# Tuning a nanobody against a Novosphingobium protein

The target is a short chain dehydrogenase-like proteobacteria domain-containing protein from Novosphingobium, possibly just one domain of it. The site combines its N-terminal strand with nearby helices and loops. All structures and binding changes here are computed, and none is confirmed by measurement.

Target sequence: MLVPVGPLPDDPLQAAARFHGEVLPGLLAHLEQAGDHLTLVFDPASFPHEDWRRAAIATLARERTPVRINAIAGDDPAALAATAHYIAHAPGLTGQYLIVAPD

Starting nanobody: QVQLQESGGGLVQAGGSLRLSCAASGSISSHKVDDWDRQAPGKQRELVATIIGKDATAYADSVKGRFTISRDNAKNTVYLQMNSLKPEDTAVYYCNAVYRSSDGPNDLYWGQGTQVTVSS

Numbering runs sequentially along each chain, without an antibody scheme. Every substitution is on the nanobody, and each mutant is built from and compared with the current lead.

At the start, the nanobody's V33, V98, L108 and W110 pack along the target's strand, M1 to P4. Its L47, T50, I52, A56 and A58 cover the target helix running from P77 to H89.

## 1. Are P to L at position 105 and L to P at position 108 likely to strengthen binding?

Yes, likely, and this mutant becomes the current lead. Position 105 in CDR3 goes from no stable contact to brushing the target's R18, E22 and V23. Position 108 keeps the target's M1 and trades V3 for H30.

The nanobody's N96, V98 and R100 gain packing on the target's M1, V3 and P7 respectively, while D35 and R45 lose hydrogen bonds to the target backbone. Broader packing may outweigh those bonds, though neither substitution can be credited alone.

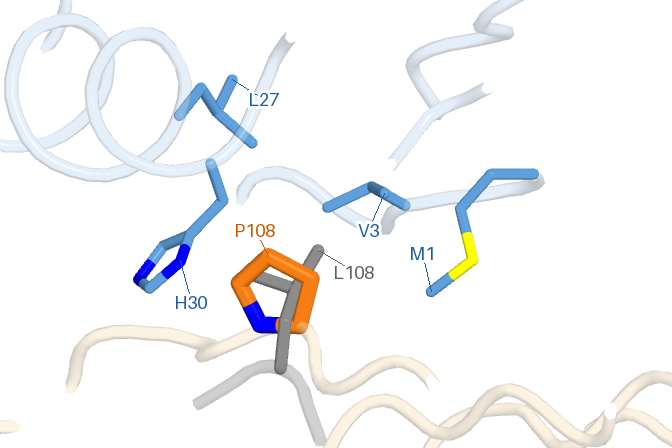
L to P at position 108 near target M1, V3, L27 and H30, with the old side chain gray, the new one orange and target residues blue. Dashes in these pictures mark polar contacts in a single prediction; some don't hold up in repeat predictions, and the text doesn't count them.

## 2. How does predicted affinity change with D to L at position 35 and L to V at position 105?

It falls sharply, and no reliable pose emerges. In the lead, D35 in CDR1 only grazes the target's M1 and L2, and L105 is similarly peripheral. Removing a charge at one and shortening the other costs more than such light contacts explain.

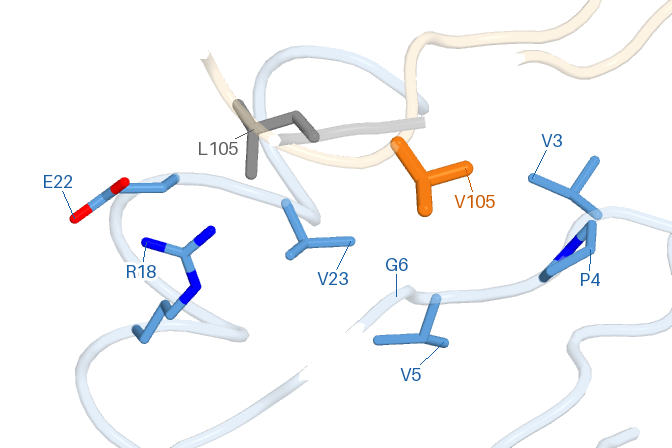
L to V at position 105, overlaid on the lead's pose, near target R18, E22 and V23.

## 3. Does binding improve with T to K at position 50 and V to L at position 98?

No, predicted binding declines steeply, leaving the pose uncertain. T50 in CDR2 normally packs against and hydrogen-bonds to the target's H85, while V98 in CDR3 rests on the target's V3 and P4. Both replacements are longer, so either could disturb a close fit.

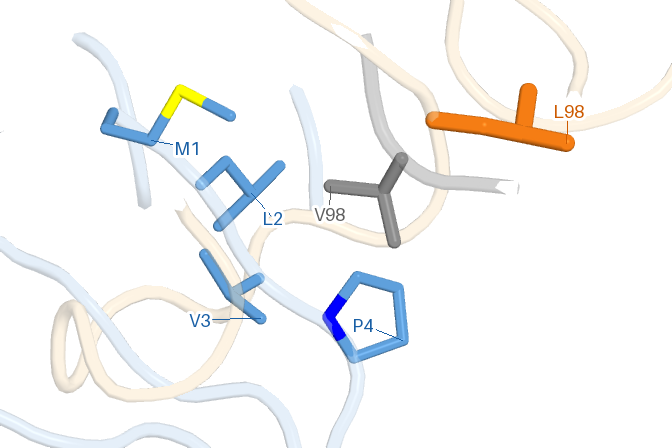
V to L at position 98, overlaid on the lead's pose, beside target M1 to P4.

## 4. Is N to T at position 106 deleterious to binding?

Yes, it is predicted to be. Like asparagine, threonine at this CDR3 position packs on the target's P4 and hydrogen-bonds to its backbone, and it adds a bond to the backbone of V5.

The nanobody's K32 also gains packing on the target's P4 and D35 regains its bond to L2, but R100 loses P7. These contacts don't readily explain the decline, and extra hydrogen bonds evidently guarantee nothing.

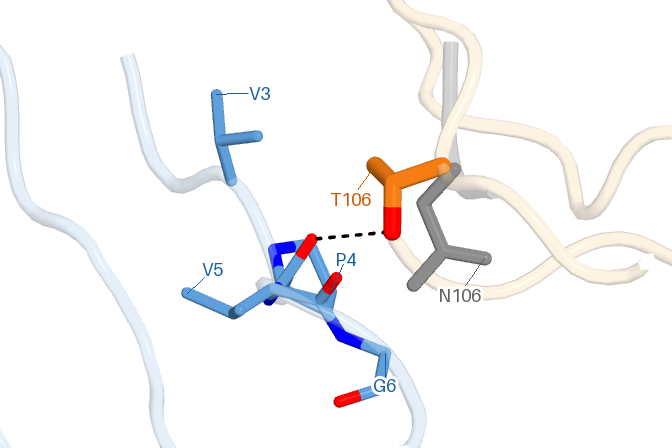
N to T at position 106 beside target V3 to G6.

## 5. Any binding penalty from A to L at position 58 and Y to S at position 59?

Yes, a large predicted penalty, with no dependable pose. A58 in CDR2 lies against the target's A81 and H85, and its backbone hydrogen-bonds to H85, which Y59 only skims. Leucine may be too bulky there, though losing the aromatic ring next door could also matter.

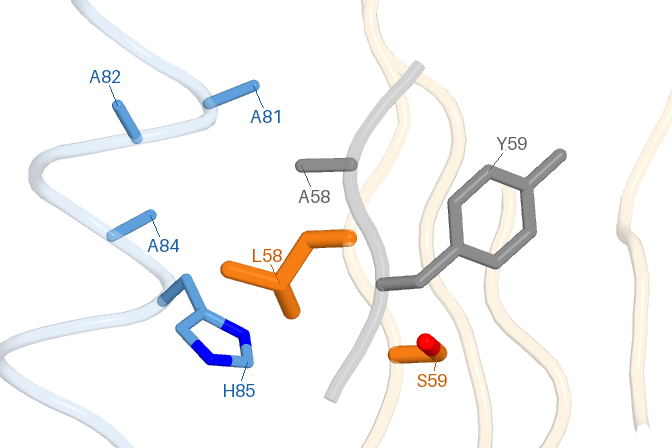
A to L at position 58 and Y to S at position 59 near target A81, A82, A84 and H85.

## 6. Any binding benefit from T to H at position 50?

None. It is a severe predicted liability, and the model cannot place the nanobody with confidence. Histidine can hydrogen-bond, but its ring probably cannot reproduce the way threonine's compact side chain both bonds to and packs against the target's H85.

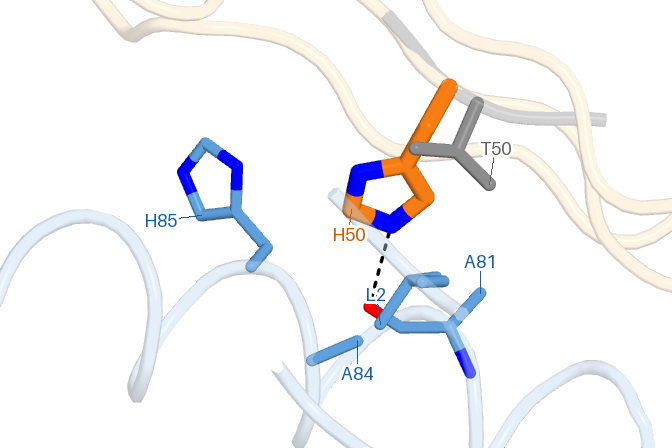
T to H at position 50 near target L2, A81, A84 and H85.

## 7. Are T to N at position 50 and A to V at position 56 likely to strengthen binding?

No, they probably weaken it greatly, and no convincing pose remains. Asparagine is polar but places its bonding groups differently from the threonine that meets the target's H85. Valine adds bulk in CDR2 where alanine touches the target's P77. This mutant cannot separate the two effects.

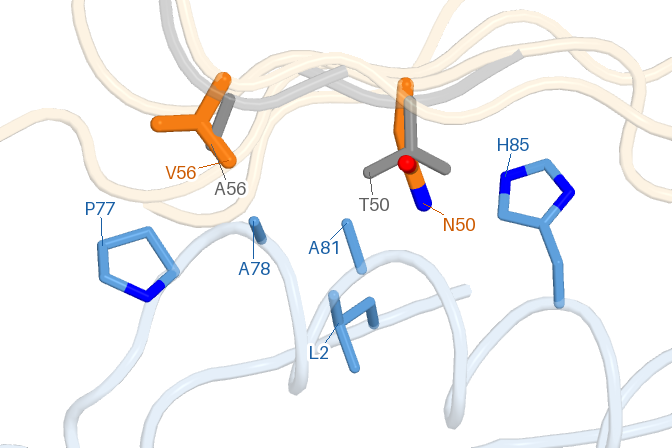
T to N at position 50 and A to V at position 56, overlaid on the lead's pose, near target P77, A78, A81 and H85.

## 8. What happens to predicted affinity with D to W at position 35 and R to K at position 100?

It drops a long way, without a trustworthy pose. Tryptophan puts a large ring where aspartate just reaches the target's M1 and L2. Lysine keeps the charge at position 100 in CDR3 but may not match arginine's packing on the target's P7. Either could be responsible.

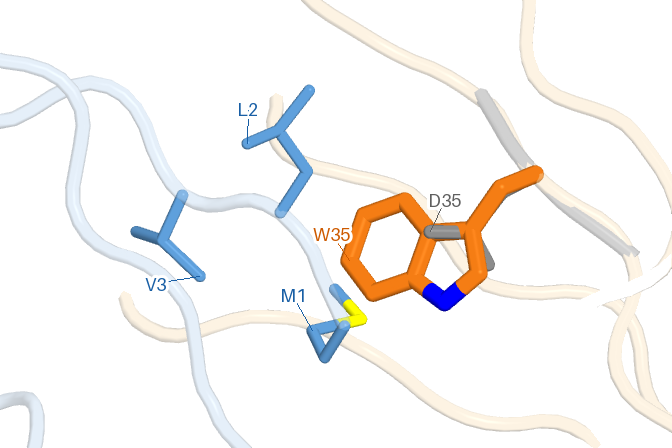
D to W at position 35, overlaid on the lead's pose, beside target M1, L2 and V3.

## 9. Does binding improve with A to V at position 56 alone?

No, predicted binding is far poorer, and the pose is again unresolved. Valine branches right next to the backbone, which may strain CDR2 where it meets the target's P77. This substitution could account for mutant 7 by itself, so that result says little about asparagine at position 50.

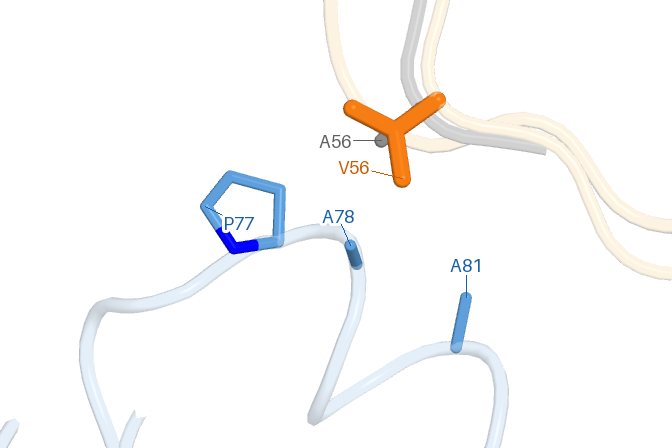
A to V at position 56 near target P77, A78 and A81.

## 10. Are Y to R at position 59 and N to R at position 96 deleterious?

Yes, strongly so in the prediction, which finds no credible pose. In the lead, Y59 grazes the target's H85, and N96 in CDR3 packs on the target's M1. Two long, positively charged side chains may be hard to accommodate there, but their separate costs are unknown.

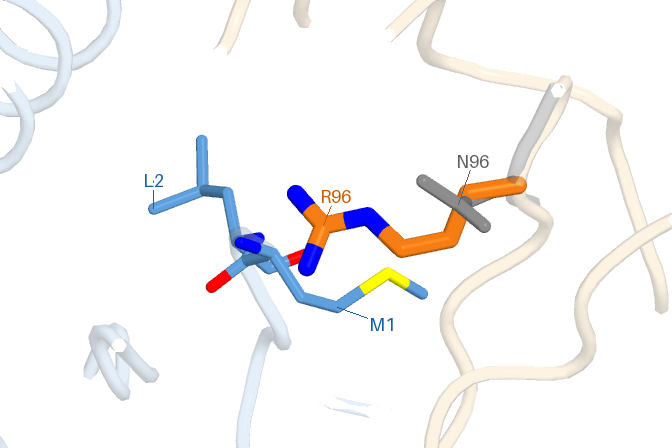
N to R at position 96, overlaid on the lead's pose, beside target M1 and L2.

## 11. Any binding penalty from V to I at position 33 and Y to V at position 109?

None is predicted, and no bonus either, so the lead stays. Isoleucine in CDR1 packs on the target's L2 and P4 just as valine does, as befits a similar hydrophobic side chain. Position 109 in CDR3 gives up a faint touch on the target's M1. The nanobody's I52 and N96 also lose the target's L2 and M1 respectively, at little apparent net cost.

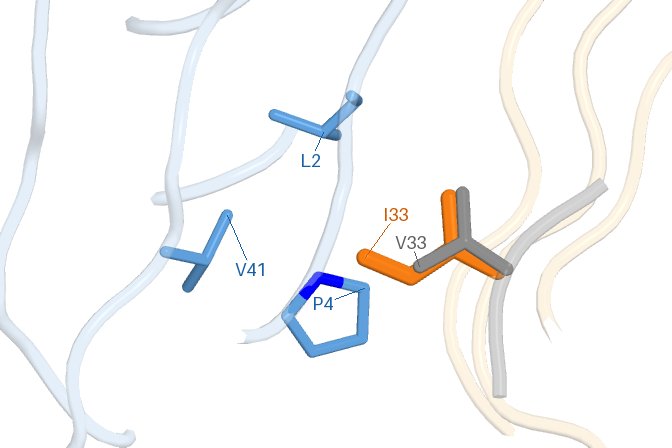
V to I at position 33 near target L2, P4 and V41.

## 12. Any binding benefit from N to Y at position 106?

No predicted benefit and no harm, so the lead is unchanged. Tyrosine gives up the hydrogen bond to the target's P4 backbone but packs on both P4 and G6. The ring's added contact may compensate for the bond.

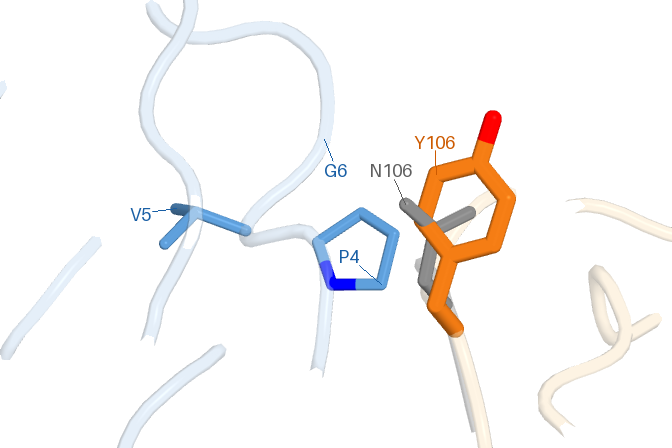
N to Y at position 106 beside target P4, V5 and G6.

## 13. Are T to D at position 50 and V to S at position 98 likely to strengthen binding?

No, they probably weaken it a great deal. Aspartate loses both the hydrogen bond and the packing with the target's H85, and instead sits against L2 and A81, nonpolar company for a charge. Serine keeps the target's P4 but loses V3.

The nanobody's N106 and W110 lose hydrogen bonds to the target backbone while D35 and R45 regain theirs. The poorer chemical match at both substituted positions is a plausible cause.

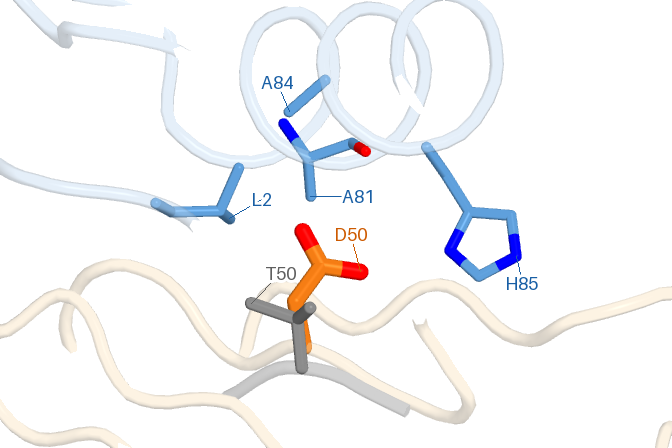
T to D at position 50 near target L2, A81, A84 and H85.

## 14. How does predicted affinity respond to A to G at position 56 and D to Y at position 107?

It rises, and this mutant becomes the current lead. Glycine swaps alanine's packing on the target's P77 for light contact with P77, A78 and A81. In CDR3, where aspartate made no lasting contact, tyrosine packs on the target's G26 and H30. New aromatic packing, a more flexible CDR2 or both could explain the gain.

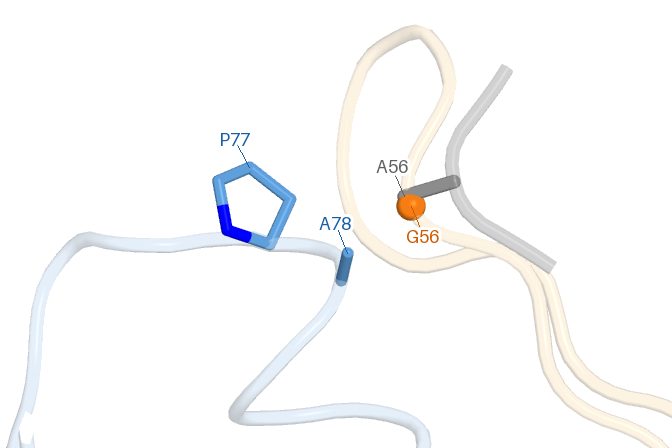
A to G at position 56 near target P77 and A78.

## 15. Does binding improve with I to L at position 52?

Yes, predicted binding improves, and the mutant takes over as the current lead. Isoleucine packs on the target's L2, L80 and A81, whereas leucine packs on P77 and L80. The nanobody's framework residue E46 gains the target's H89, and N96 loses M1. The two side chains are the same size, so leucine's shape probably suits this hydrophobic patch better.

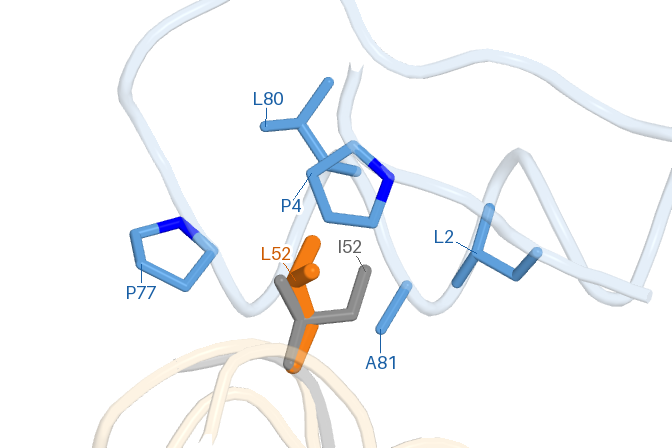
I to L at position 52 among target L2, P4, P77, L80 and A81.

## 16. Are D to F at position 35 and T to I at position 57 deleterious?

Yes, the predicted damage is heavy, with no well-defined pose. D35 lightly touches the target's L2, as T57 in CDR2 does the target's A78 and A81. Both become larger and hydrophobic. Leucine, tryptophan and phenylalanine at position 35 all accompany a lost pose, which casts suspicion on them, but each comes with a second substitution.

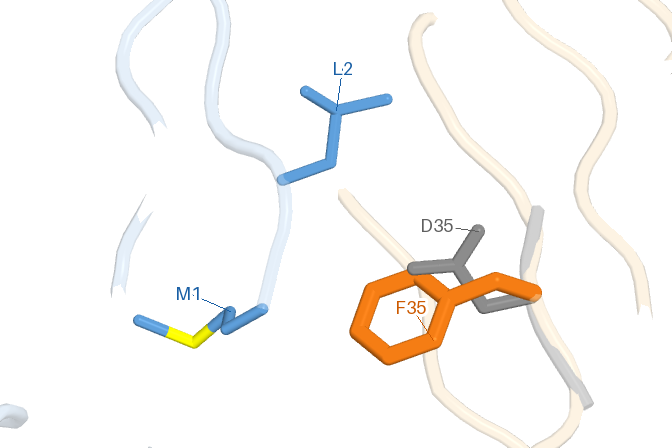
D to F at position 35, overlaid on the lead's pose, beside target M1 and L2.

## 17. Any binding penalty from G to Y at position 56?

Yes, a predicted penalty. Tyrosine turns glycine's light touches into packing on the target's P77 and A78, and the nanobody gains contacts with the target's M1 and L2. However, its E46 loses the target's H89, and L47 loses H85 and A88. The ring may tilt the nanobody away from that end of the helix. Since tyrosine keeps a pose where the smaller valine does not, shape seems to matter here as well as size.

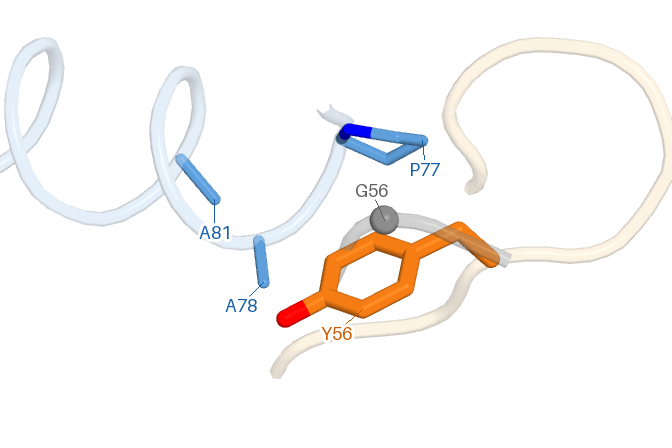
G to Y at position 56 near target P77, A78 and A81.

## What this target wants

The best design is mutant 15, with a confidently modelled interface and predicted binding far better than the start. It carries I to L at position 52, A to G at position 56, P to L at position 105, D to Y at position 107 and L to P at position 108.

Final nanobody: QVQLQESGGGLVQAGGSLRLSCAASGSISSHKVDDWDRQAPGKQRELVATILGKDGTAYADSVKGRFTISRDNAKNTVYLQMNSLKPEDTAVYYCNAVYRSSDGLNYPYWGQGTQVTVSS

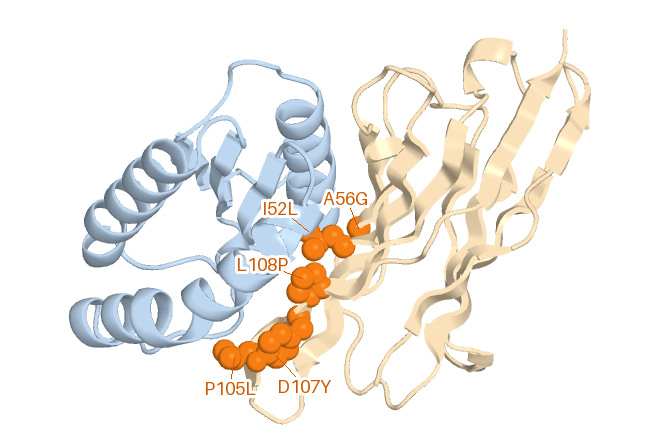
The whole final complex, with the target pale blue, the nanobody pale orange and side chains that differ from the start as orange spheres.

Against the target helix, the predictions favor compact, well-fitted side chains. The nanobody's T50 and the backbones of A58 and A60 hydrogen-bond to the target's H85, while E46 and the backbone of L47 bond to H89. Leucine at position 52 and glycine at position 56 suit the end near the target's P77.

Along the target's strand, they favor modest hydrophobic residues: valine or isoleucine at nanobody position 33 and valine at 98, with P108 and W110 covering the target's M1 and H30. Position 106 accepts asparagine or tyrosine. The nanobody's R100 reaches the target's P7, and L105 reaches V23. Y107 arrives in a favorable pair, though it is not among the final model's firm contacts.

The predictions argue against replacing the nanobody's T50, and against valine or tyrosine at position 56 or threonine at 106. On weaker evidence from paired substitutions, they also discourage large hydrophobic residues at 35, added bulk at 57 or 58, and arginine at 59 or 96.